# Designing a minibinder for a Dialister DUF1492 domain-containing protein

Target sequence: MDSTKDFLEMVYKERKSISLLKRQYEEARKSLHYIKGLDYSRPHVTGGETADLSCKLVAIENEQERYIAALACQLERYTADRQKAAAIISRVSNPVSRAILQCRYIDGMKYEDICETVNYEQAQVMRLRASGLQELADVVT

Starting binder: SDEIEEVADELEDVVDEQITLIEMLARIVSRIMAKKGAGGDDDDDESDEEIEELAELFAKLRKTLDRFKRLLRRLIRILQKLGKDDDDDDDD

Computed backbone of the complex, before any changes:
């Protein structure tokens, strides 16, 4: 299962949700501006306008909740895949190879920074990385 | 009225921030997809940083949604109170 691809595709497809949110907001913005201009020192509240604004804002809230819930679900799947990778990497027997793989694939470090962290030249870092990956390929089938 | 104006101003600010955050998310996703389409996976450090930036923007978006909800509930209570005051002719 390619959770990263699924996450990116979901965010990409949610462009319609962005356009919908923008339209709903622009309509609500006009109502918010109108409500800010009302004279509340007199009891003449127009129920239709205030009720309409409440409905618009609730619709915005509901769409935002759906959007955020969808993102949270996909981000959690993506994060879980990275955690599985961390568990697998922890089984690499060579401690320097393991550290290099953790720095790169769990911590997201640039190779330049990895070289400084492990105190090896980039050529050696790449060899130890390759050795660690080969060890994992032998274990995982 | 001052309270309504304050809440309405804060709601406008929160929604503006939310739209900005959502647009930033869309731009980052578009950049990531363009890189995958153009060159394949070179283990680019920029991809890992962009994924972290997405998570950070998501956390901000959740925080602004919580603020939106609080402001919305406050505004609804204020508006309901004003409607109740109009109905106070029916004492008891």
């Amino acid at each position: 299962m390619d959770s990263t691809k699924d996450f990116l595709e979901m965010v990409y497809k949610e462009r319609k949700s962005i356009s919908l949110l923008k339209r709903q907001y622009e309509e609500a913005r006009k109502s918010l501006h109108y409500i800010k201009g009302l004279d509340y020192s007199r009891p003449h509240v127009t129920g239709g306008e205030t009720a309409d604004l409440s409905c618009k804002l609730v619709a915005i809230e509901n769409e935002q909740e759906r959007y955020i819930a969808a993102l949270a679900c996909q981000l959690e799947r993506y994060t879980a895949d990275r955690q599985k990778a961390a568990a697998i990497i922890s089984r690499v027997s060579n401690p320097v190879s393991r550290a290099i793989l953790q720095c790169r694939y769990i911590d997201g470090m640039k190779y330049e920074d990895i070289c400084e962290t492990v105190n090896y030249e980039q050529a050696q870092v790449m060899r130890l990385r390759a050795s660690g990956l080969q060890e994992l390929a032998d274990v995982v089938t | 009225s001052d309270e309504i104006e304050e809440v309405a101003d804060e709601l406008e600010d929160v929604v503006d921030e939310q739209i900005t955050l959502i647009e930033m998310l869309a731009r980052i996703v578009s950049r990531i997809m363009a890189k995958k389409g153009a060159g394949g996976d070179d283990d680019d450090d920029e991809s890992d940083e962009e994924i972290e930036e997405l998570a950070e923007l998501f956390a901000k978006l959740r925080k602004t949604l919580d603020r939106f909800k609080r402001l919305l509930r406050r505004l609804i209570r204020i508006l309901q109170k004003l409607g109740k005051d109009d109905d106070d002719d029916d004492d008891d």

Every structure and every change in binding described here is a computed prediction, not a measurement.

## The binder's two helices

Q: Would you expect Glu12→Ala/Val15→Phe/Asp45→Ala/Arg73→Ile to destabilise the complex?

A: Yes, it is likely destabilised relative to the template, the best design so far. The edits span both helices, but neither design docks reliably, so contacts cannot say why.

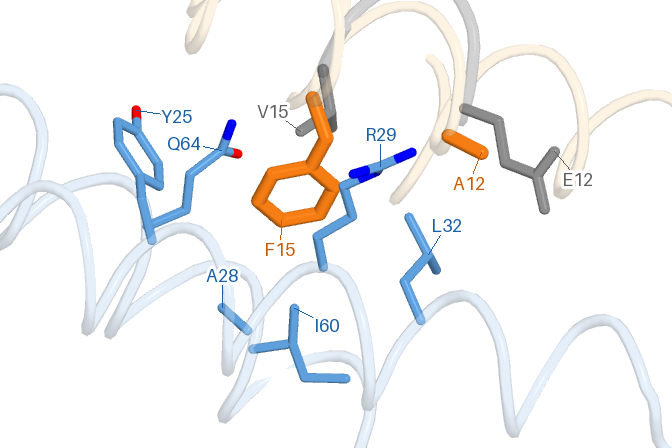
Glu12→Ala/Val15→Phe near target Tyr25, Arg29 and Leu32, with old side chains gray, new ones orange and target residues blue. In every panel, a dashed line is a polar contact in that particular model; the discussion ignores those that don't recur across predictions.

Q: Does Leu65→Ile help or hurt?

A: It is predicted to hurt. Branching close to the backbone makes isoleucine less suited to a helix, here the second, but without a dependable pose that is only a guess.

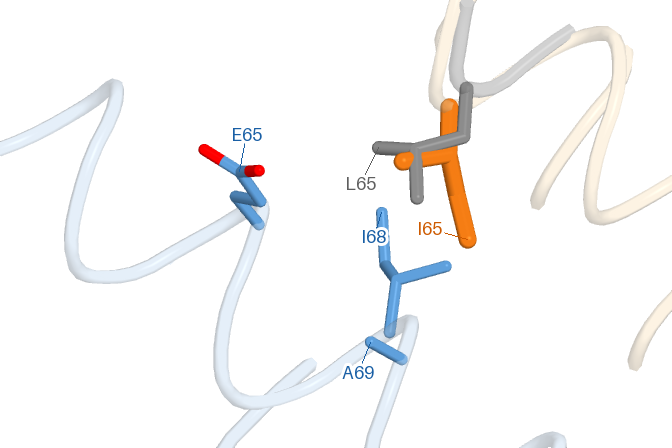
Leu65→Ile near target Glu65, Ile68 and Ala69.

Q: Is Ser1→Gly/Glu12→Gln worth pursuing for binding?

A: No, predicted binding is worse. The binder gains a more flexible tip and loses a first-helix charge, and its placement remains uncertain.

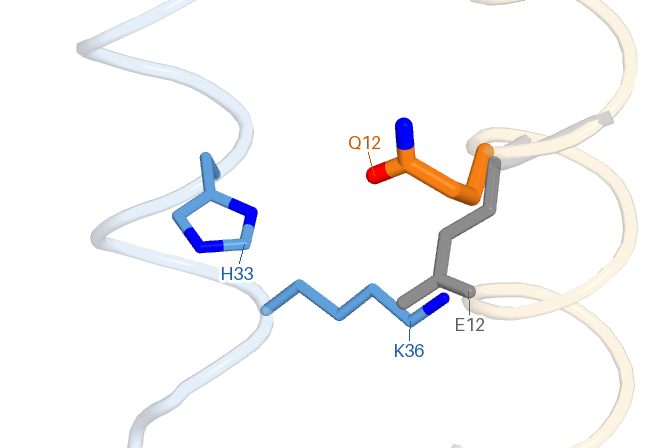
Glu12→Gln near target His33 and Lys36.

Q: Would you expect Leu54→Glu/Lys69→Leu/Leu72→Met/Leu79→Ile to destabilise the complex?

A: No, stability likely stays about the same. These second-helix edits leave the docking unresolved, and the starting design remains the template.

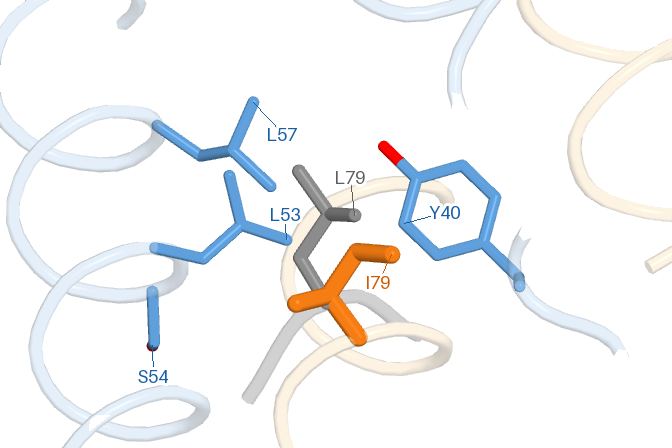
Leu79→Ile near target Tyr40, Leu53, Ser54 and Leu57.

Q: Does Gly37→Phe/Ile76→Arg help or hurt?

A: It helps in the prediction, and both edits enter the template. A credible pose appears, with second-helix Arg76 hydrogen-bonding to target Ser54 and resting against Val58. Phe37 has no consistent partner, though replacing glycine may steady the first helix. Either edit could be responsible.

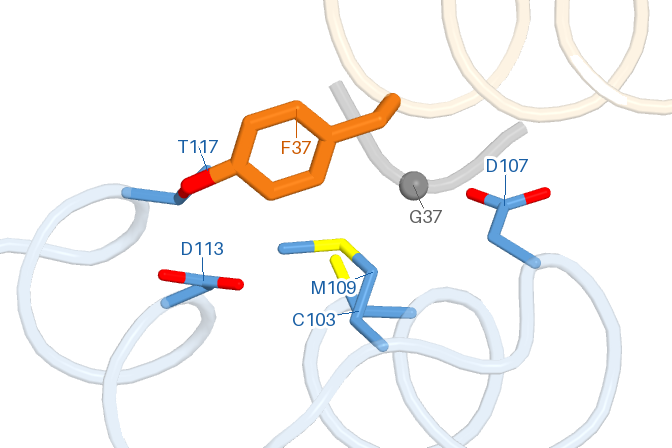
Gly37→Phe with target Cys103, Asp107, Met109 and Asp113.

## The faces around target Arg15, Tyr25 and Ile68

Q: Is Leu11→Ala/Ser30→Glu/Leu54→Tyr/Leu65→Ala worth pursuing for binding?

A: Yes, it is predicted to bind better and becomes the template. On the first helix, Ser30 only grazes target Arg15, whereas the longer, acidic Glu30 forms a salt bridge with it. Ala11 keeps its predecessor's contact with target Leu32, and Tyr54 with target Leu75. Ala65 largely withdraws from target Gln64, Glu65 and Ile68.

The pose also shifts, bringing binder Phe68 against target Leu32 and binder Leu72 against Ile60. The salt bridge is a plausible contributor, but no edit is isolated.

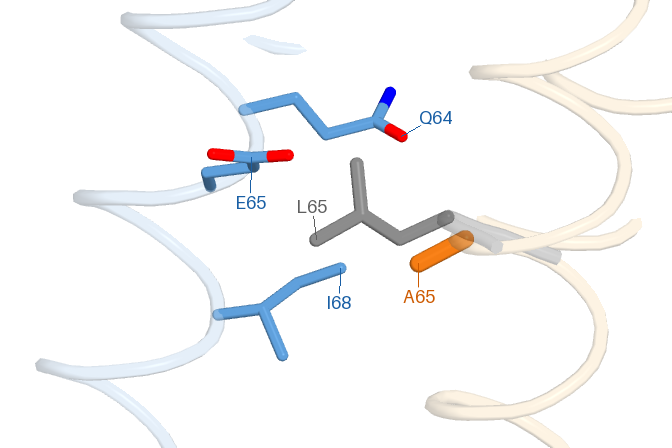
Leu65→Ala beside target Gln64, Glu65 and Ile68.

Q: Would you expect Asp16→Leu/Glu23→Gln/Val29→Ile/Leu79→Val to destabilise the complex?

A: Yes, it is likely destabilised severely, and no reliable pose survives. In the template, Asp16 and Glu23 form salt bridges with target Arg29 and Lys22, which neutral replacements cannot do. The other edits enlarge Val29, against target Tyr78, and shorten Leu79, against Tyr40 and Leu53. The blame may be shared.

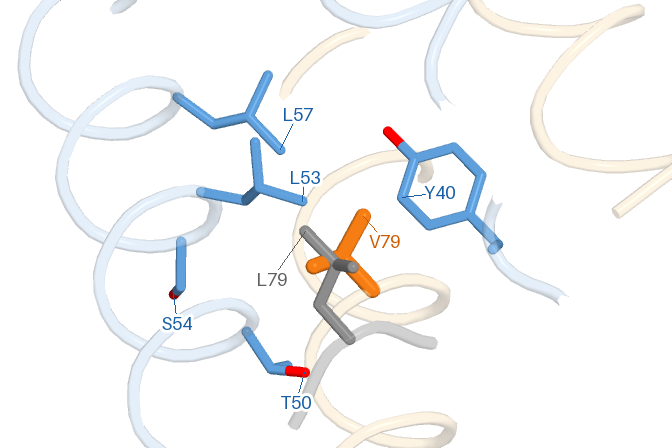
Leu79→Val with target Tyr40, Thr50 and Leu53.

Q: Does Asp9→Leu/Ile19→Ala help or hurt?

A: It is expected to hurt. Leu9 still touches target Lys36 but cannot keep the aspartate's salt bridge. Further along the first helix, Ile19 lies against target Lys22, Tyr25 and Glu26, which alanine fails to reach. Lost charge pairing and lost packing could both matter.

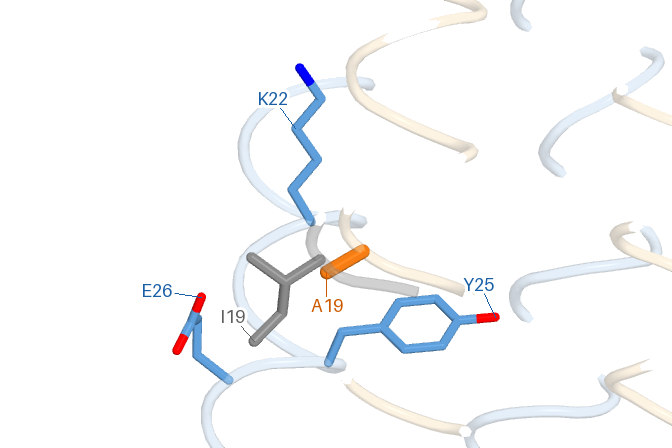
Ile19→Ala beside target Lys22, Tyr25 and Glu26.

Q: Is Val15→Ile worth pursuing for binding?

A: Not for binding, which is predicted to be about unchanged. Both side chains touch target Arg29, while isoleucine trades Tyr25 for Ala28. This first-helix site seems to tolerate an extra carbon without rewarding it, so the template keeps valine.

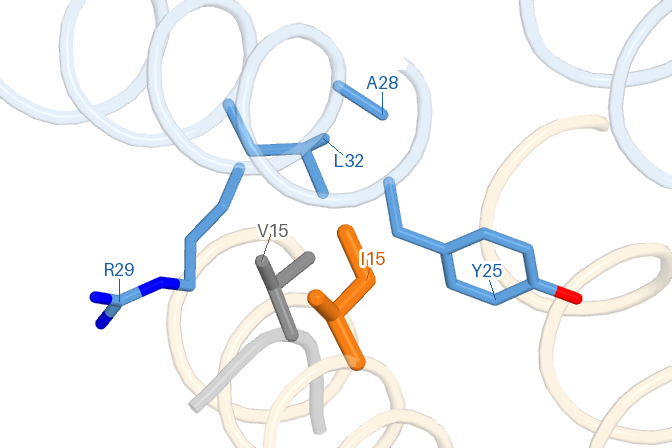
Val15→Ile among target Tyr25, Ala28, Arg29 and Leu32.

## The patches around target Lys36 and Arg82

Q: Would you expect Ile4→Val/Met33→Leu/Leu72→Ala/Leu79→Val to destabilise the complex?

A: Yes, a large destabilisation is likely. Val4 stays on target Tyr40, but the second helix gives up hydrophobic reach: Ala72 loses target Ile60 and Glu61, and Val79 leaves Tyr40 and Leu53 for Thr50 and Ala51. Position 33 moves from target Thr79 and Arg82 to Arg15 and Tyr78.

As the pose shifts, binder Glu12 also loses its hydrogen bond to the backbone of target His33. Shortened side chains may seat the helices poorly, though their separate effects are unknown.

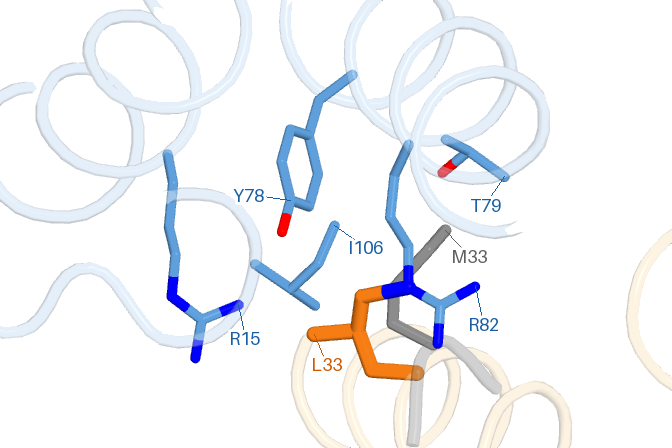
Met33→Leu with target Arg15, Tyr78, Thr79 and Arg82.

Q: Does Glu12→Arg/Met33→Arg/Ala34→Leu/Phe37→Arg help or hurt?

A: The prediction is that it hurts. Glu12 hydrogen-bonds to target His33 and pairs with Lys36, whereas Arg12 sets a positive charge beside that lysine. Arg33 does the same beside target Arg82. Leu34 finds no lasting partner, and position 37 touches target Gln102 either way. Repulsion along the first helix is a reasonable explanation.

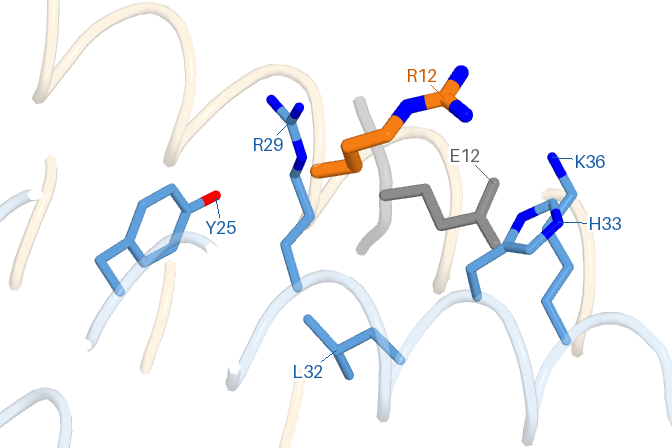
Glu12→Arg with target Arg29, Leu32, His33 and Lys36.

Q: Is Glu12→Asp/Met33→Arg/Tyr54→Phe/Leu82→Thr worth pursuing for binding?

A: No, predicted binding is far worse, with no trustworthy pose. Asp12 keeps the charge but has less reach toward target His33 and Lys36, and Arg33 again risks repelling target Arg82. On the second helix, position 54 loses its hydroxyl near target Leu75, and a small polar residue replaces the leucine against Tyr40. These effects cannot be separated.

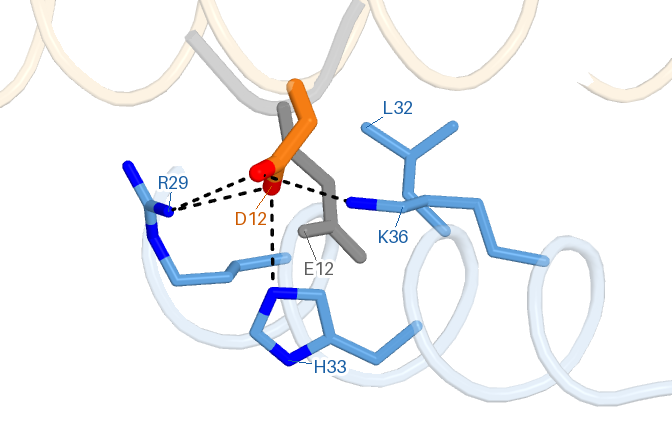
Glu12→Asp with target Arg29, Leu32, His33 and Lys36.

## The surface around target Leu57, Ile60 and Tyr25

Q: Would you expect Phe68→Ile/Lys69→His to destabilise the complex?

A: Yes, likely by a wide margin, and the docking becomes uncertain. From the second helix, Phe68 spans target Leu32, Ile60 and Gln64, while Lys69 touches Glu61 and forms a salt bridge with Glu65. Isoleucine lacks the broad ring, and histidine is shorter and mostly uncharged, so either could weaken this patch.

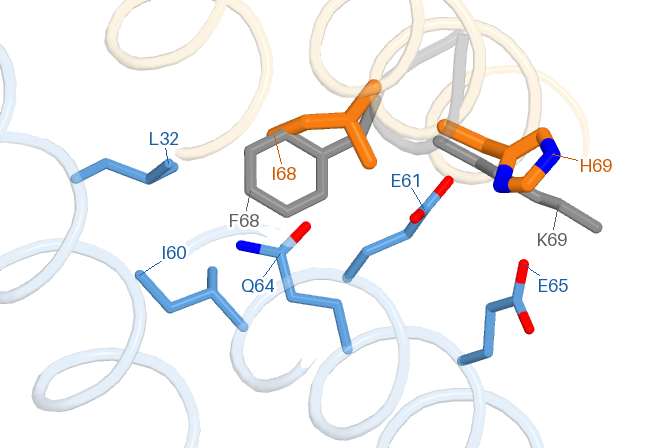
Phe68→Ile/Lys69→His with target Leu32, Ile60, Glu61, Gln64 and Glu65.

Q: Does Ile19→Tyr/Ile22→Glu/Tyr54→Asn/Leu75→Asp help or hurt?

A: It is predicted to hurt badly, leaving no dependable pose. In the template, both isoleucines rest on target Tyr25, Tyr54 on target Leu75, and binder Leu75 on Leu57. The edits add bulk at position 19 and put polar or charged groups at the other sites, where burial would probably be costly.

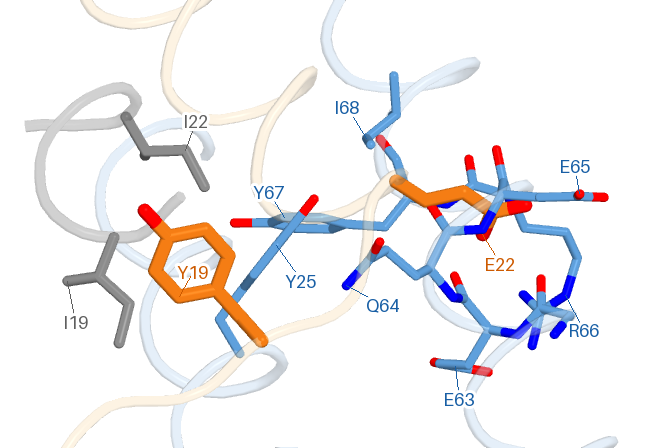
Ile19→Tyr/Ile22→Glu overlaid on the template's pose, with target Tyr25, Gln64, Tyr67 and Ile68.

Q: Is Leu75→Phe/Leu82→Arg worth pursuing for binding?

A: Not for binding, which is computed to be about the same, so the template stands. In a different pose, Phe75 keeps target Leu57 and adds Leu53 and Ser54. At binder position 82, arginine gives up the leucine's contact with target Tyr40 and just brushes Thr50. Gain and loss may cancel.

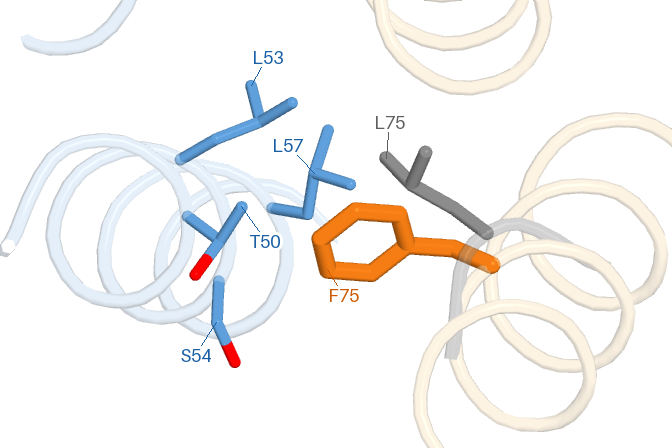
Leu75→Phe with target Thr50, Leu53, Ser54 and Leu57.

## The first helix at target His33 and Arg82

Q: Would you expect Glu12→Met to destabilise the complex?

A: No, the complex is likely stabilised, and Met12 joins the template. The glutamate's hydrogen bonds to target His33 and salt bridge with Lys36 disappear, while methionine lies along Arg29, Leu32 and His33. Elsewhere, binder Val29 picks up target Leu75 and binder Ile22 loses Tyr67.

This edit stands alone, so it earns the credit. A long, flexible, nonpolar chain may suit the site because it packs without the cost of stripping water from a charge.

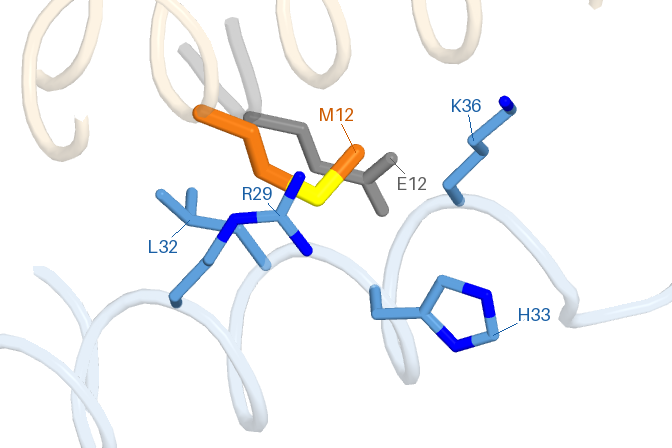
Glu12→Met with target Arg29, Leu32, His33 and Lys36.

Q: Does Met33→Ala/Ala34→Asp/Glu49→Ala/Asp86→Asn help or hurt?

A: It is predicted to help, and all these edits are kept. Met33 in this template touches target Glu76, Thr79 and Ala80, while the smaller Ala33 sits against Thr79, Arg82 and Gln83. Ala34 only skims Gln83, but Asp34 forms a salt bridge with Arg82, and binder Glu30 gains contact with Arg82 and a hydrogen bond to Tyr78.

On the second helix, Asn86 turns a glancing contact with target Thr46 into a hydrogen bond, and position 49 has no regular partner either way. Making room for acids around Arg82 may explain the gain, though no edit is tested alone.

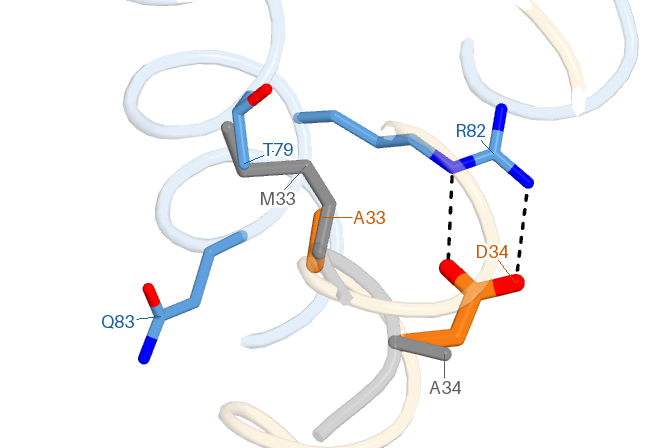
Met33→Ala/Ala34→Asp beside target Thr79, Arg82 and Gln83.

## The whole interface

That candidate is the best overall, with a confidently modelled interface and far better predicted binding than the start.

Final binder: SDEIEEVADEAMDVVDEQITLIEMLARIVERIADKKFAGGDDDDDESDAEIEEYAELFAKLRKTADRFKRLLRRLRRILQKLGKDNDDDDDD

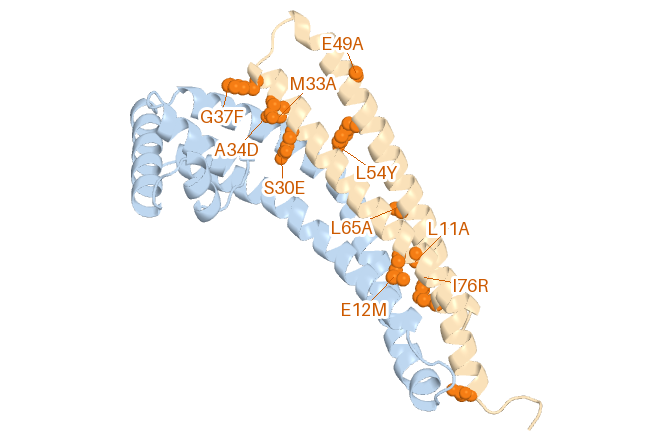
The final complex, with the target pale blue, the binder pale orange and side chains that differ from the start as orange spheres.

The predictions favor a hydrophobic strip on each binder helix. On the first, Met12 lies against target Arg29, Leu32 and His33, while Val15, Ile19 and Ile22 cover Tyr25. On the second, Phe68 and Leu72 cover target Ile60, Leu75 meets Leu57, and Leu79 reaches Tyr40 and Leu53.

They also favor complementary charges alongside these strips. Binder Asp9, Asp16 and Glu23 pair with target Lys36, Arg29 and Lys22, and Glu30 and Asp34 engage Arg82 beside a small Ala33, with Glu30 also reaching Arg15. Binder Lys69, Arg73 and Arg76 answer target Glu65 and Glu61.

The predictions disfavor candidates that shorten the main hydrophobic side chains or make them polar, remove these charge pairs, or put arginine beside target Lys36 or Arg82. Most of that evidence comes from combined edits. The clearest single lesson is at binder position 12, where nonpolar packing is predicted to outperform a salt bridge and hydrogen bonds.